Substitutions in a minibinder for a Roadblock-related dynein light chain

The target was a Roadblock-related dynein light chain from Hexamitinae.

Target sequence: MISIIWIPRQNRMAEVDNYLRTISQCKGVEGIIILSADGFPIRSSLDEELTVLYSQTFSQLARKAHAMVQNLDPQDDVRLIRYRTKKHEILLAVDDQFIMITVQVPQIE

Starting binder sequence: MSEEAKKIKRRKEMHEELFQLLLEMILAVFPEEAEEIKEALKEPDKEKKRKKIEEIEEKSDPLLKIFLKVLEALDEIIEEEKEELEEALKQ

Predicted complex (target, then binder):
């Protein structure tokens, strides 16, 4: 019934890019970034300057969060960081191959 | 209603819209997993739903895995906001 899913899907990333552009036009969404686990930006709906800034900042945060969780419980791992600031909400999903950053502005008038 | 309740409702609606758009992308980009994901999302028990989604993640393409982590987070945030809104409306 189920054939193997593991096929390199380079066309999937192009498909994702189109959706990310649409999602980023959604009210309250400032941007979405997909990084490699090493913090290299793969896809971003933000301009290049903000992409570099967010990528560097949040990849460092993800690495530190991983270390902290491992230190507290070696059988645990970070999956998601919800980062709420005065003006923004950031979801930072962490995996061993990818990091995904969503940037939202919750108060839109 | 109160201004606090209005702010919570607005925030919840924003998360709901992002959830739906992200889900639409996931189902379009990963059609092989679409029915399994939709069935997992129908689970009414919060912990059982989480486990079903995580089981899909563990056997999935790494790109799908990271998308499902965000989708799951939004689902949980929306549920928290529903409870928060209900409490604010009692005031």
């Amino acid at each position: 019934m189920i054939s193997i899913i593991w096929i390199p899907r380079q066309n999937r990333m192009a498909e994702v890019d189109n959706y990310l552009r649409t999602i980023s036009q959604c009210k309250g969404v400032e941007g979405i970034i997909i990084l490699s686990a090493d913090g290299f930006p793969i896809r971003s709906s933000l301009d290049e300057e903000l992409t570099v800034l967010y990528s560097q900042t949040f990849s460092q945060l993800a690495r530190k969060a991983h270390a902290m969780v491992q230190n507290l419980d070696p059988q645990d791992d970070v999956r998601l960081i919800r980062y709420r600031t005065k003006k923004h909400e950031i979801l930072l999903a962490v995996d061993d191959q990818f990091i995904m950053i969503t940037v939202q502005v919750p108060q839109i008038e | 209603m109160s201004e606090e309740a209005k702010k919570i409702k607005r925030r919840k609606e924003m998360h709901e819209e992002l959830f739906q758009l992200l889900l639409e992308m996931i189902l379009a980009v990963f059609p092989e997993e679409a029915e399994e994901i939709k069935e997992a999302l129908k689970e009414p028990d919060k912990e059982k739903k989480r486990k079903k989604i995580e089981e899909i993640e563990e056997k999935s393409d790494p790109l799908l895995k990271i998308f499902l982590k965000v989708l799951e987070a939004l689902d949980e945030i929306i549920e928290e906001e529903k409870e928060e809104l209900e409490e604010a409306l009692k005031q």

All structures and binding effects described here were predicted by computation, and none was measured.

The first step changed the binder's Ala28 to Ile. This alanine, in helix 1, rested against Tyr19 on a target helix. The variant was predicted to bind much worse, and the starting design remained the current lead. Isoleucine still touched Tyr19, so the contacts did not explain the loss, though its branched side chain may have been too bulky for the space.

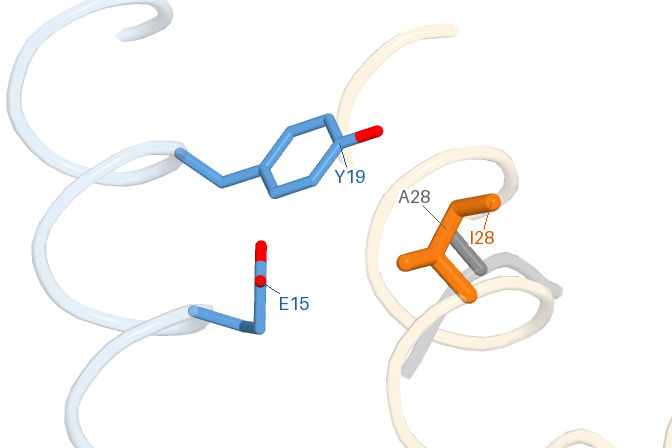
Ala28 to Ile near target Glu15 and Tyr19, with the old side chain in gray, the new one in orange and target residues in blue. These views use one predicted model apiece and draw its polar contacts as dashes; the text counts only contacts that most of the models share.

Next came Ile66 to Trp, in binder helix 4. The isoleucine lay against a largely hydrophobic patch formed by the target's Ala93, Val94, Asp95, Phe98 and Met100. The modelled interaction became far weaker, and the substitution was dropped. The binder could no longer be placed reliably on the target, possibly because the large indole ring did not fit the patch.

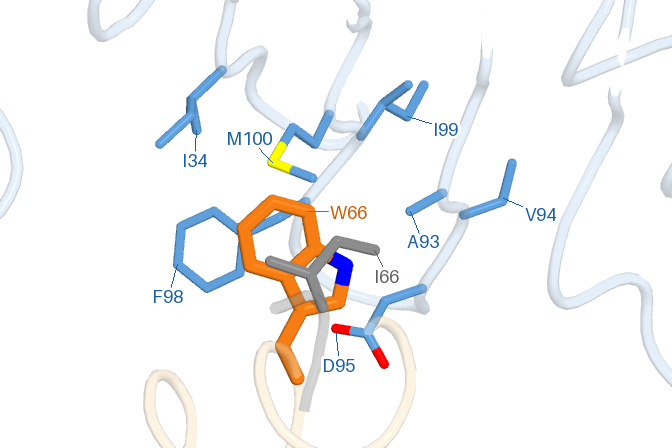
Ile66 to Trp among target Ile34, Ala93, Val94, Asp95, Phe98, Ile99 and Met100.

In binder helix 3, Glu57 to Ile replaced a residue that formed a salt bridge with Arg79, on a target loop. This was expected to hurt, and it was not kept. Isoleucine made no lasting contact with the target, and the binder's Lys69 stopped leaning on Arg79. New salt bridges elsewhere, from binder Asp61 to target Arg12 and from binder Lys65 to target Asp96, apparently did not make up for the lost pairing.

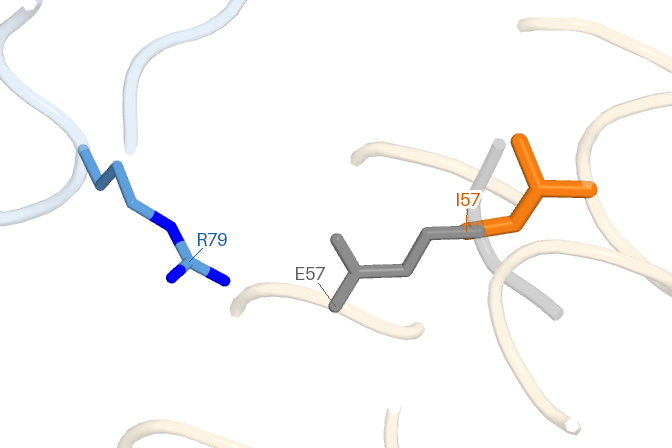
Glu57 to Ile beside target Arg79.

Lys65 to Gly altered a helix 4 residue that both lay against the target's Asp95 and formed a salt bridge with it. Predicted binding was much worse, so the current lead stood. No trustworthy bound arrangement emerged. Glycine has no side chain to meet Asp95 and also tends to destabilize helices, and either effect could have contributed.

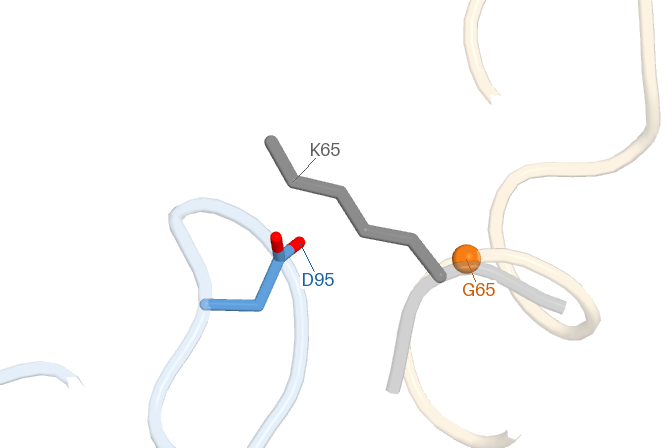
Lys65 to Gly beside target Asp95.

The following step tried Ala28 to Leu, again at the binder alanine facing the target's Tyr19. It was expected to hurt badly and was discarded. The model could not settle on how this variant sat on the target. With two differently shaped larger residues both faring poorly, the likeliest reading was that position 28 had room only for a small side chain.

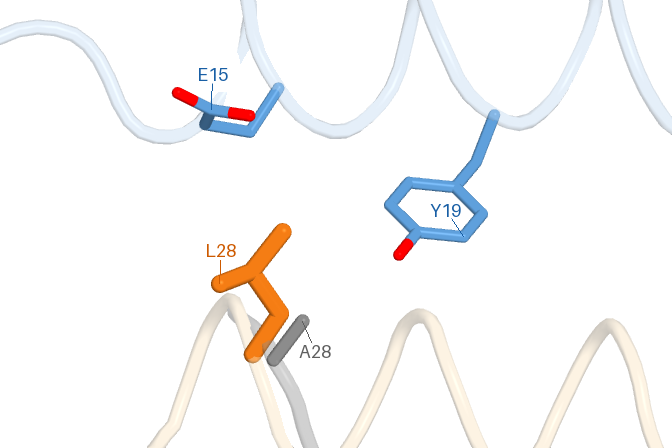
Ala28 to Leu near target Glu15 and Tyr19.

Ile66 to Val shortened the binder side chain that touched the target's Ala93, Val94, Asp95, Phe98 and Met100. The modelled interaction grew stronger, and this variant became the current lead. Valine kept those contacts except Val94, and the binder's Leu63 now reached target Ile34. Binder Val29 lost touch with target Tyr19, while Lys65 still rested on Asp95 but without its salt bridge. Removing one carbon may have let helix 4 sit more comfortably on the target's strands.

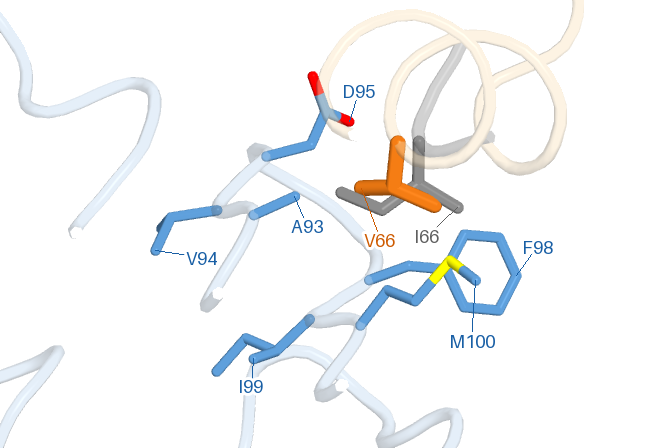
Ile66 to Val among target Ala93, Val94, Asp95, Phe98, Ile99 and Met100.

Val66 to Pro then replaced that valine, which lay against the target's Ala93, Asp95, Phe98 and Met100. The variant was predicted to bind worse, and valine stayed. Proline retained only Phe98, and the contact between binder Leu63 and target Ile34 disappeared. Proline probably covered the patch poorly, and its lack of a backbone NH may also have disturbed the helix.

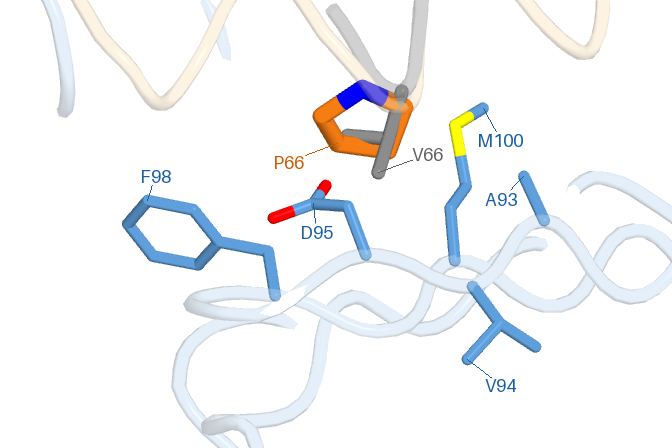
Val66 to Pro among target Ala93, Val94, Asp95, Phe98 and Met100.

One position along, Phe67 to Tyr added a hydroxyl to a binder ring that nestled against the target's Val16, Ile34 and Met100. The modelled interaction weakened sharply, and the substitution was set aside. The complex could not be modelled with confidence. A plausible cause was that these nonpolar neighbours offered the hydroxyl neither space nor a good hydrogen-bonding partner.

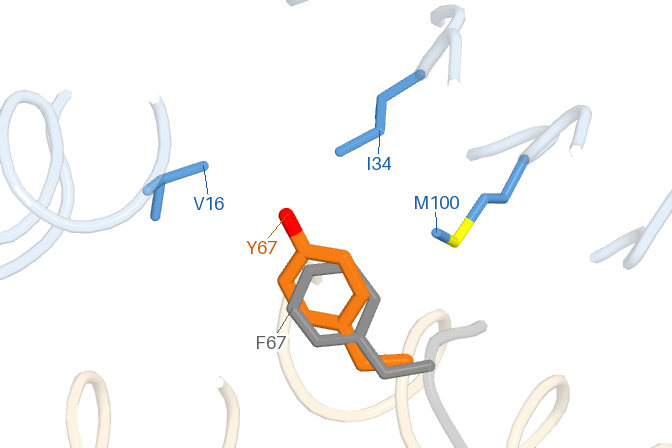
Phe67 to Tyr among target Val16, Ile34 and Met100.

Back in binder helix 1, His15 to Arg changed a residue that hydrogen-bonded to Glu89 on a target strand. This was expected to help, and the variant, which also carried Val66, became the current lead. Arginine formed a salt bridge with Glu89 and a hydrogen bond with the target's Gln104. Its reach and positive charge seemingly outweighed the cost of lying near the target's Arg82 and Arg84. Elsewhere, binder Ala73 gained a contact with target Leu91, while binder Leu21 and Glu32 lost theirs with target Cys26 and Arg12, respectively.

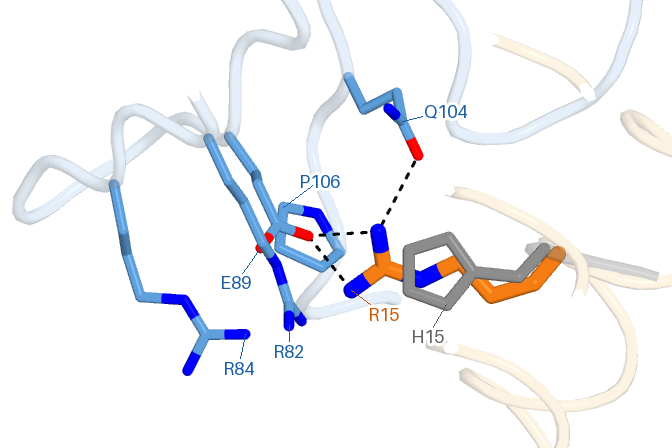
His15 to Arg near target Arg82, Arg84, Glu89, Gln104 and Pro106.

Glu17 to Asp shortened a helix 1 side chain that rested on Cys26, in a target loop. Predicted binding was essentially unchanged, and the current lead kept Glu17. Aspartate only grazed Cys26, while the binder's Leu21 regained contact with it and Ala73 parted from target Leu91. The glutamate's contact was probably minor or easily replaced.

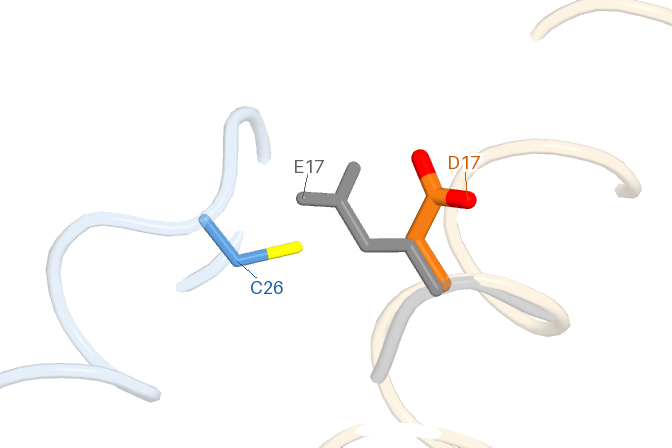
Glu17 to Asp beside target Cys26.

With Arg11 to Tyr, an aromatic ring replaced a helix 1 arginine that lay against the target's Pro106. The design was predicted to bind far worse and was not carried forward. Tyrosine also touched Pro106, and the small shifts elsewhere offered no clear explanation for so large a loss.

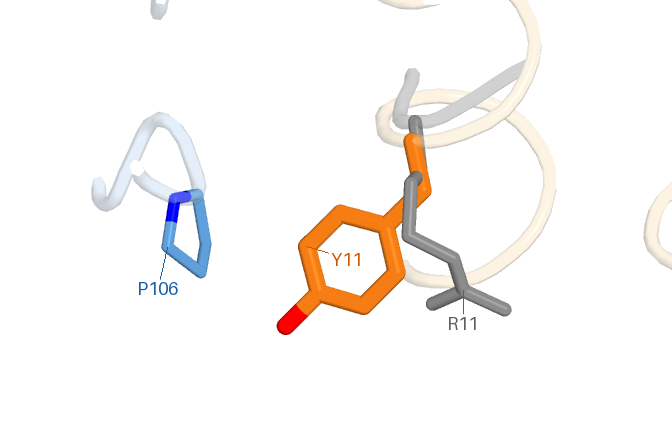
Arg11 to Tyr beside target Pro106.

Gln20 to Lys involved a helix 1 residue with no persistent contact with the target. The modelled interaction stayed about as strong, and the current lead was retained. Lysine found no partner either, which suggested that the added charge was too far from the target to matter.

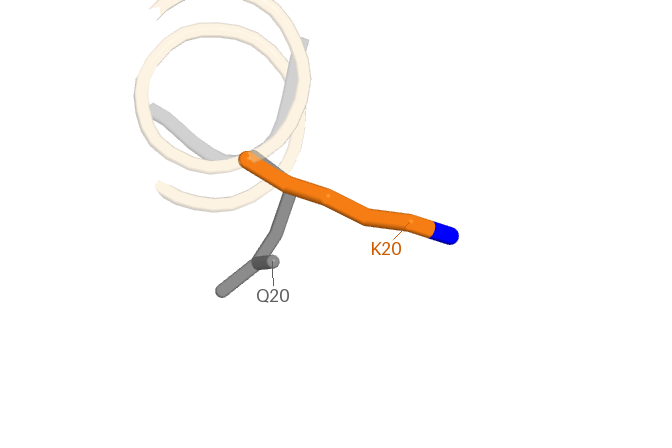
Gln20 to Lys, with no target residue close enough to be drawn.

Val66 to Met revisited the binder valine resting on the target's Ala93, Asp95, Phe98 and Met100. This substitution was expected to hurt and was not adopted. Methionine kept Phe98 and Met100 and reached Ile34 and Ile99, but gave up Ala93 and Asp95, and binder Leu63 lost its contact with Ile34. The longer chain may have displaced its neighbour. Taken together, the variants at position 66 suggested a preference for a compact, branched hydrophobic residue that the helix could tolerate.

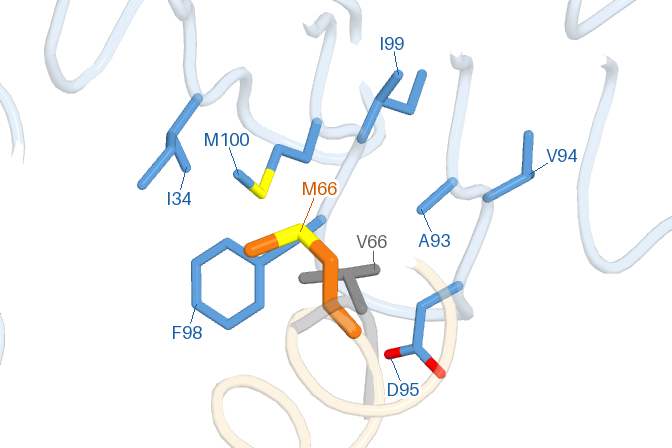
Val66 to Met among target Ile34, Ala93, Val94, Asp95, Phe98, Ile99 and Met100.

In binder helix 3, Glu54 to Ala removed a side chain that lay along the target's Arg79 and formed a salt bridge with it. The variant was predicted to bind about equally well, leaving the current lead in place. Alanine had no stable contact with the target. The binder's Glu57 and Glu72 still paired with Arg79, which may have made Glu54 redundant. Given the earlier result at Glu57, salt bridges to the same residue did not appear to be equally valuable.

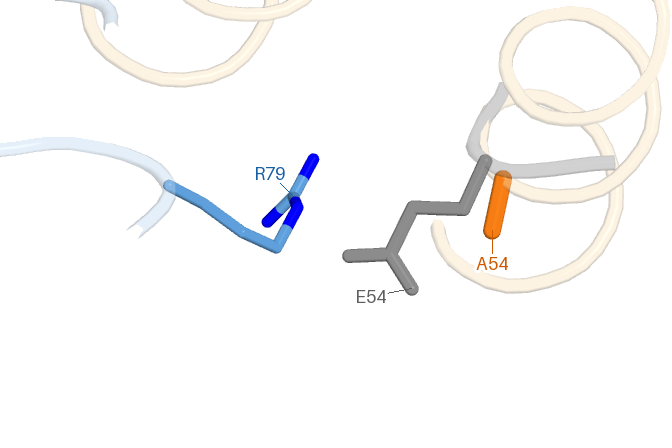
Glu54 to Ala beside target Arg79.

Arg15 to Val replaced the binder arginine that paired with the target's Glu89 and hydrogen-bonded to Gln104, close to Arg82 and Arg84. The modelled interaction became much weaker, so arginine stayed. Valine merely brushed Gln104 and made no contact with Glu89. Any relief from nearby positive charges was apparently small beside the loss of the polar bonds.

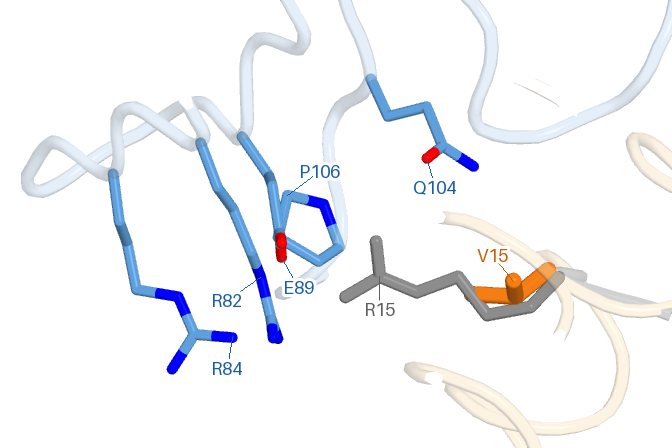
Arg15 to Val near target Arg82, Arg84, Glu89, Gln104 and Pro106.

Ile77 to Ala trimmed a helix 4 residue that lay against Arg82 and Leu91 on the target's strands. It was expected to hurt considerably and was left out. Alanine hardly reached Arg82 and lost Leu91 altogether. The isoleucine's bulk was probably needed to cover Leu91 and the nonpolar stem of Arg82.

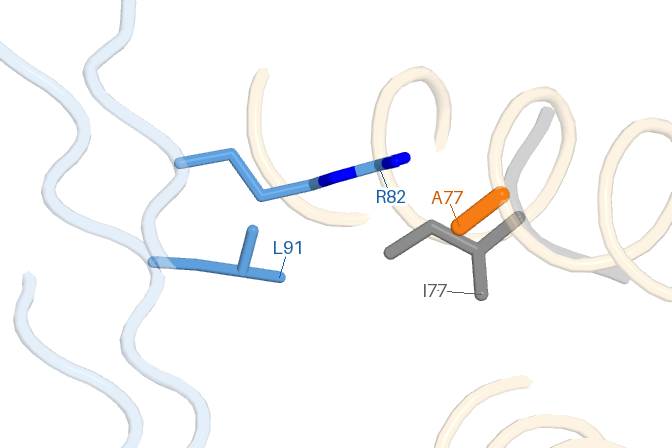
Ile77 to Ala near target Arg82 and Leu91.

Arg15 to Glu reversed the charge of the binder residue that bonded to the target's Glu89 and Gln104 while lying near Arg82 and Arg84. Predicted binding was far worse, and the current lead was unchanged. Glutamate sat close to the like-charged Glu89 and formed no salt bridge with either target arginine. The order of arginine above histidine, with valine and glutamate well below arginine, suggested that this position rewarded a hydrogen-bond donor able to reach Glu89.

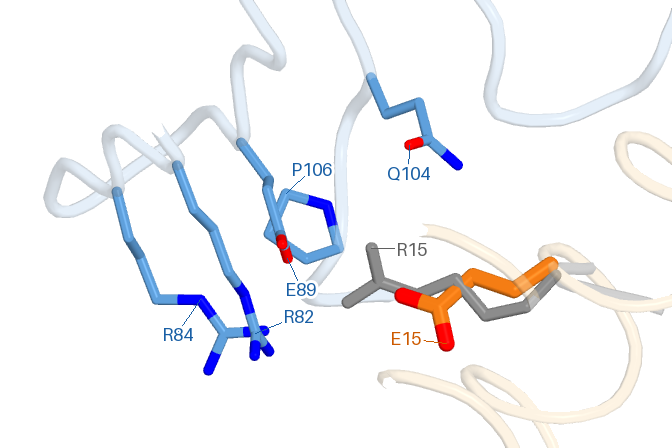
Arg15 to Glu near target Arg82, Arg84, Glu89, Gln104 and Pro106.

The best design overall carried two substitutions, Ile66 to Val and His15 to Arg. It was predicted to bind far better than the starting design, and its interface was modelled with confidence.

Final binder sequence: MSEEAKKIKRRKEMREELFQLLLEMILAVFPEEAEEIKEALKEPDKEKKRKKIEEIEEKSDPLLKVFLKVLEALDEIIEEEKEELEEALKQ

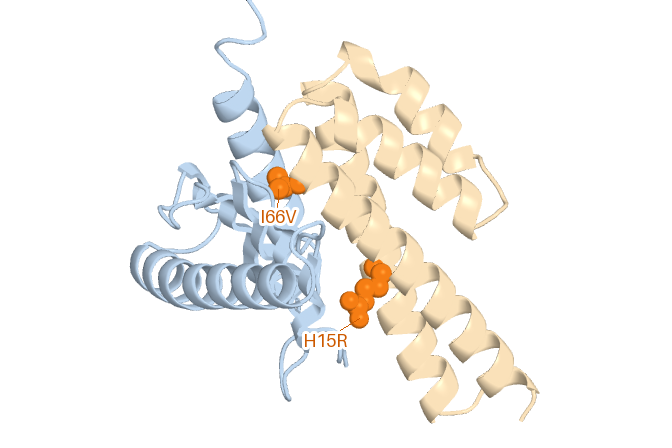
The whole final complex, with the target in pale blue, the binder in pale orange and the side chains that differ from the start as orange spheres.

Against this target, the predictions favored closely fitted hydrophobic side chains on binder helix 4: a compact valine at 66 against the target's Ala93, Phe98 and Met100, phenylalanine at 67 against Val16, Ile34 and Met100, and isoleucine at 77 over Arg82 and Leu91. On helix 1, they favored a small alanine at 28 facing target Tyr19 and a long, positive arginine at 15 reaching target Glu89 and Gln104. They also favored keeping the binder's Glu57 opposite target Arg79, Lys65 beside target Asp95 and Arg11 on target Pro106. Binder positions 17, 20 and 54 tolerated the one substitution tried at each.

The changes to avoid, according to the predictions, were added bulk at binder positions 28 and 66, proline at 66, glycine at 65, tyrosine at 11 or 67, a shortened side chain at 77, loss of the acid at 57, and a short nonpolar or acidic residue at 15.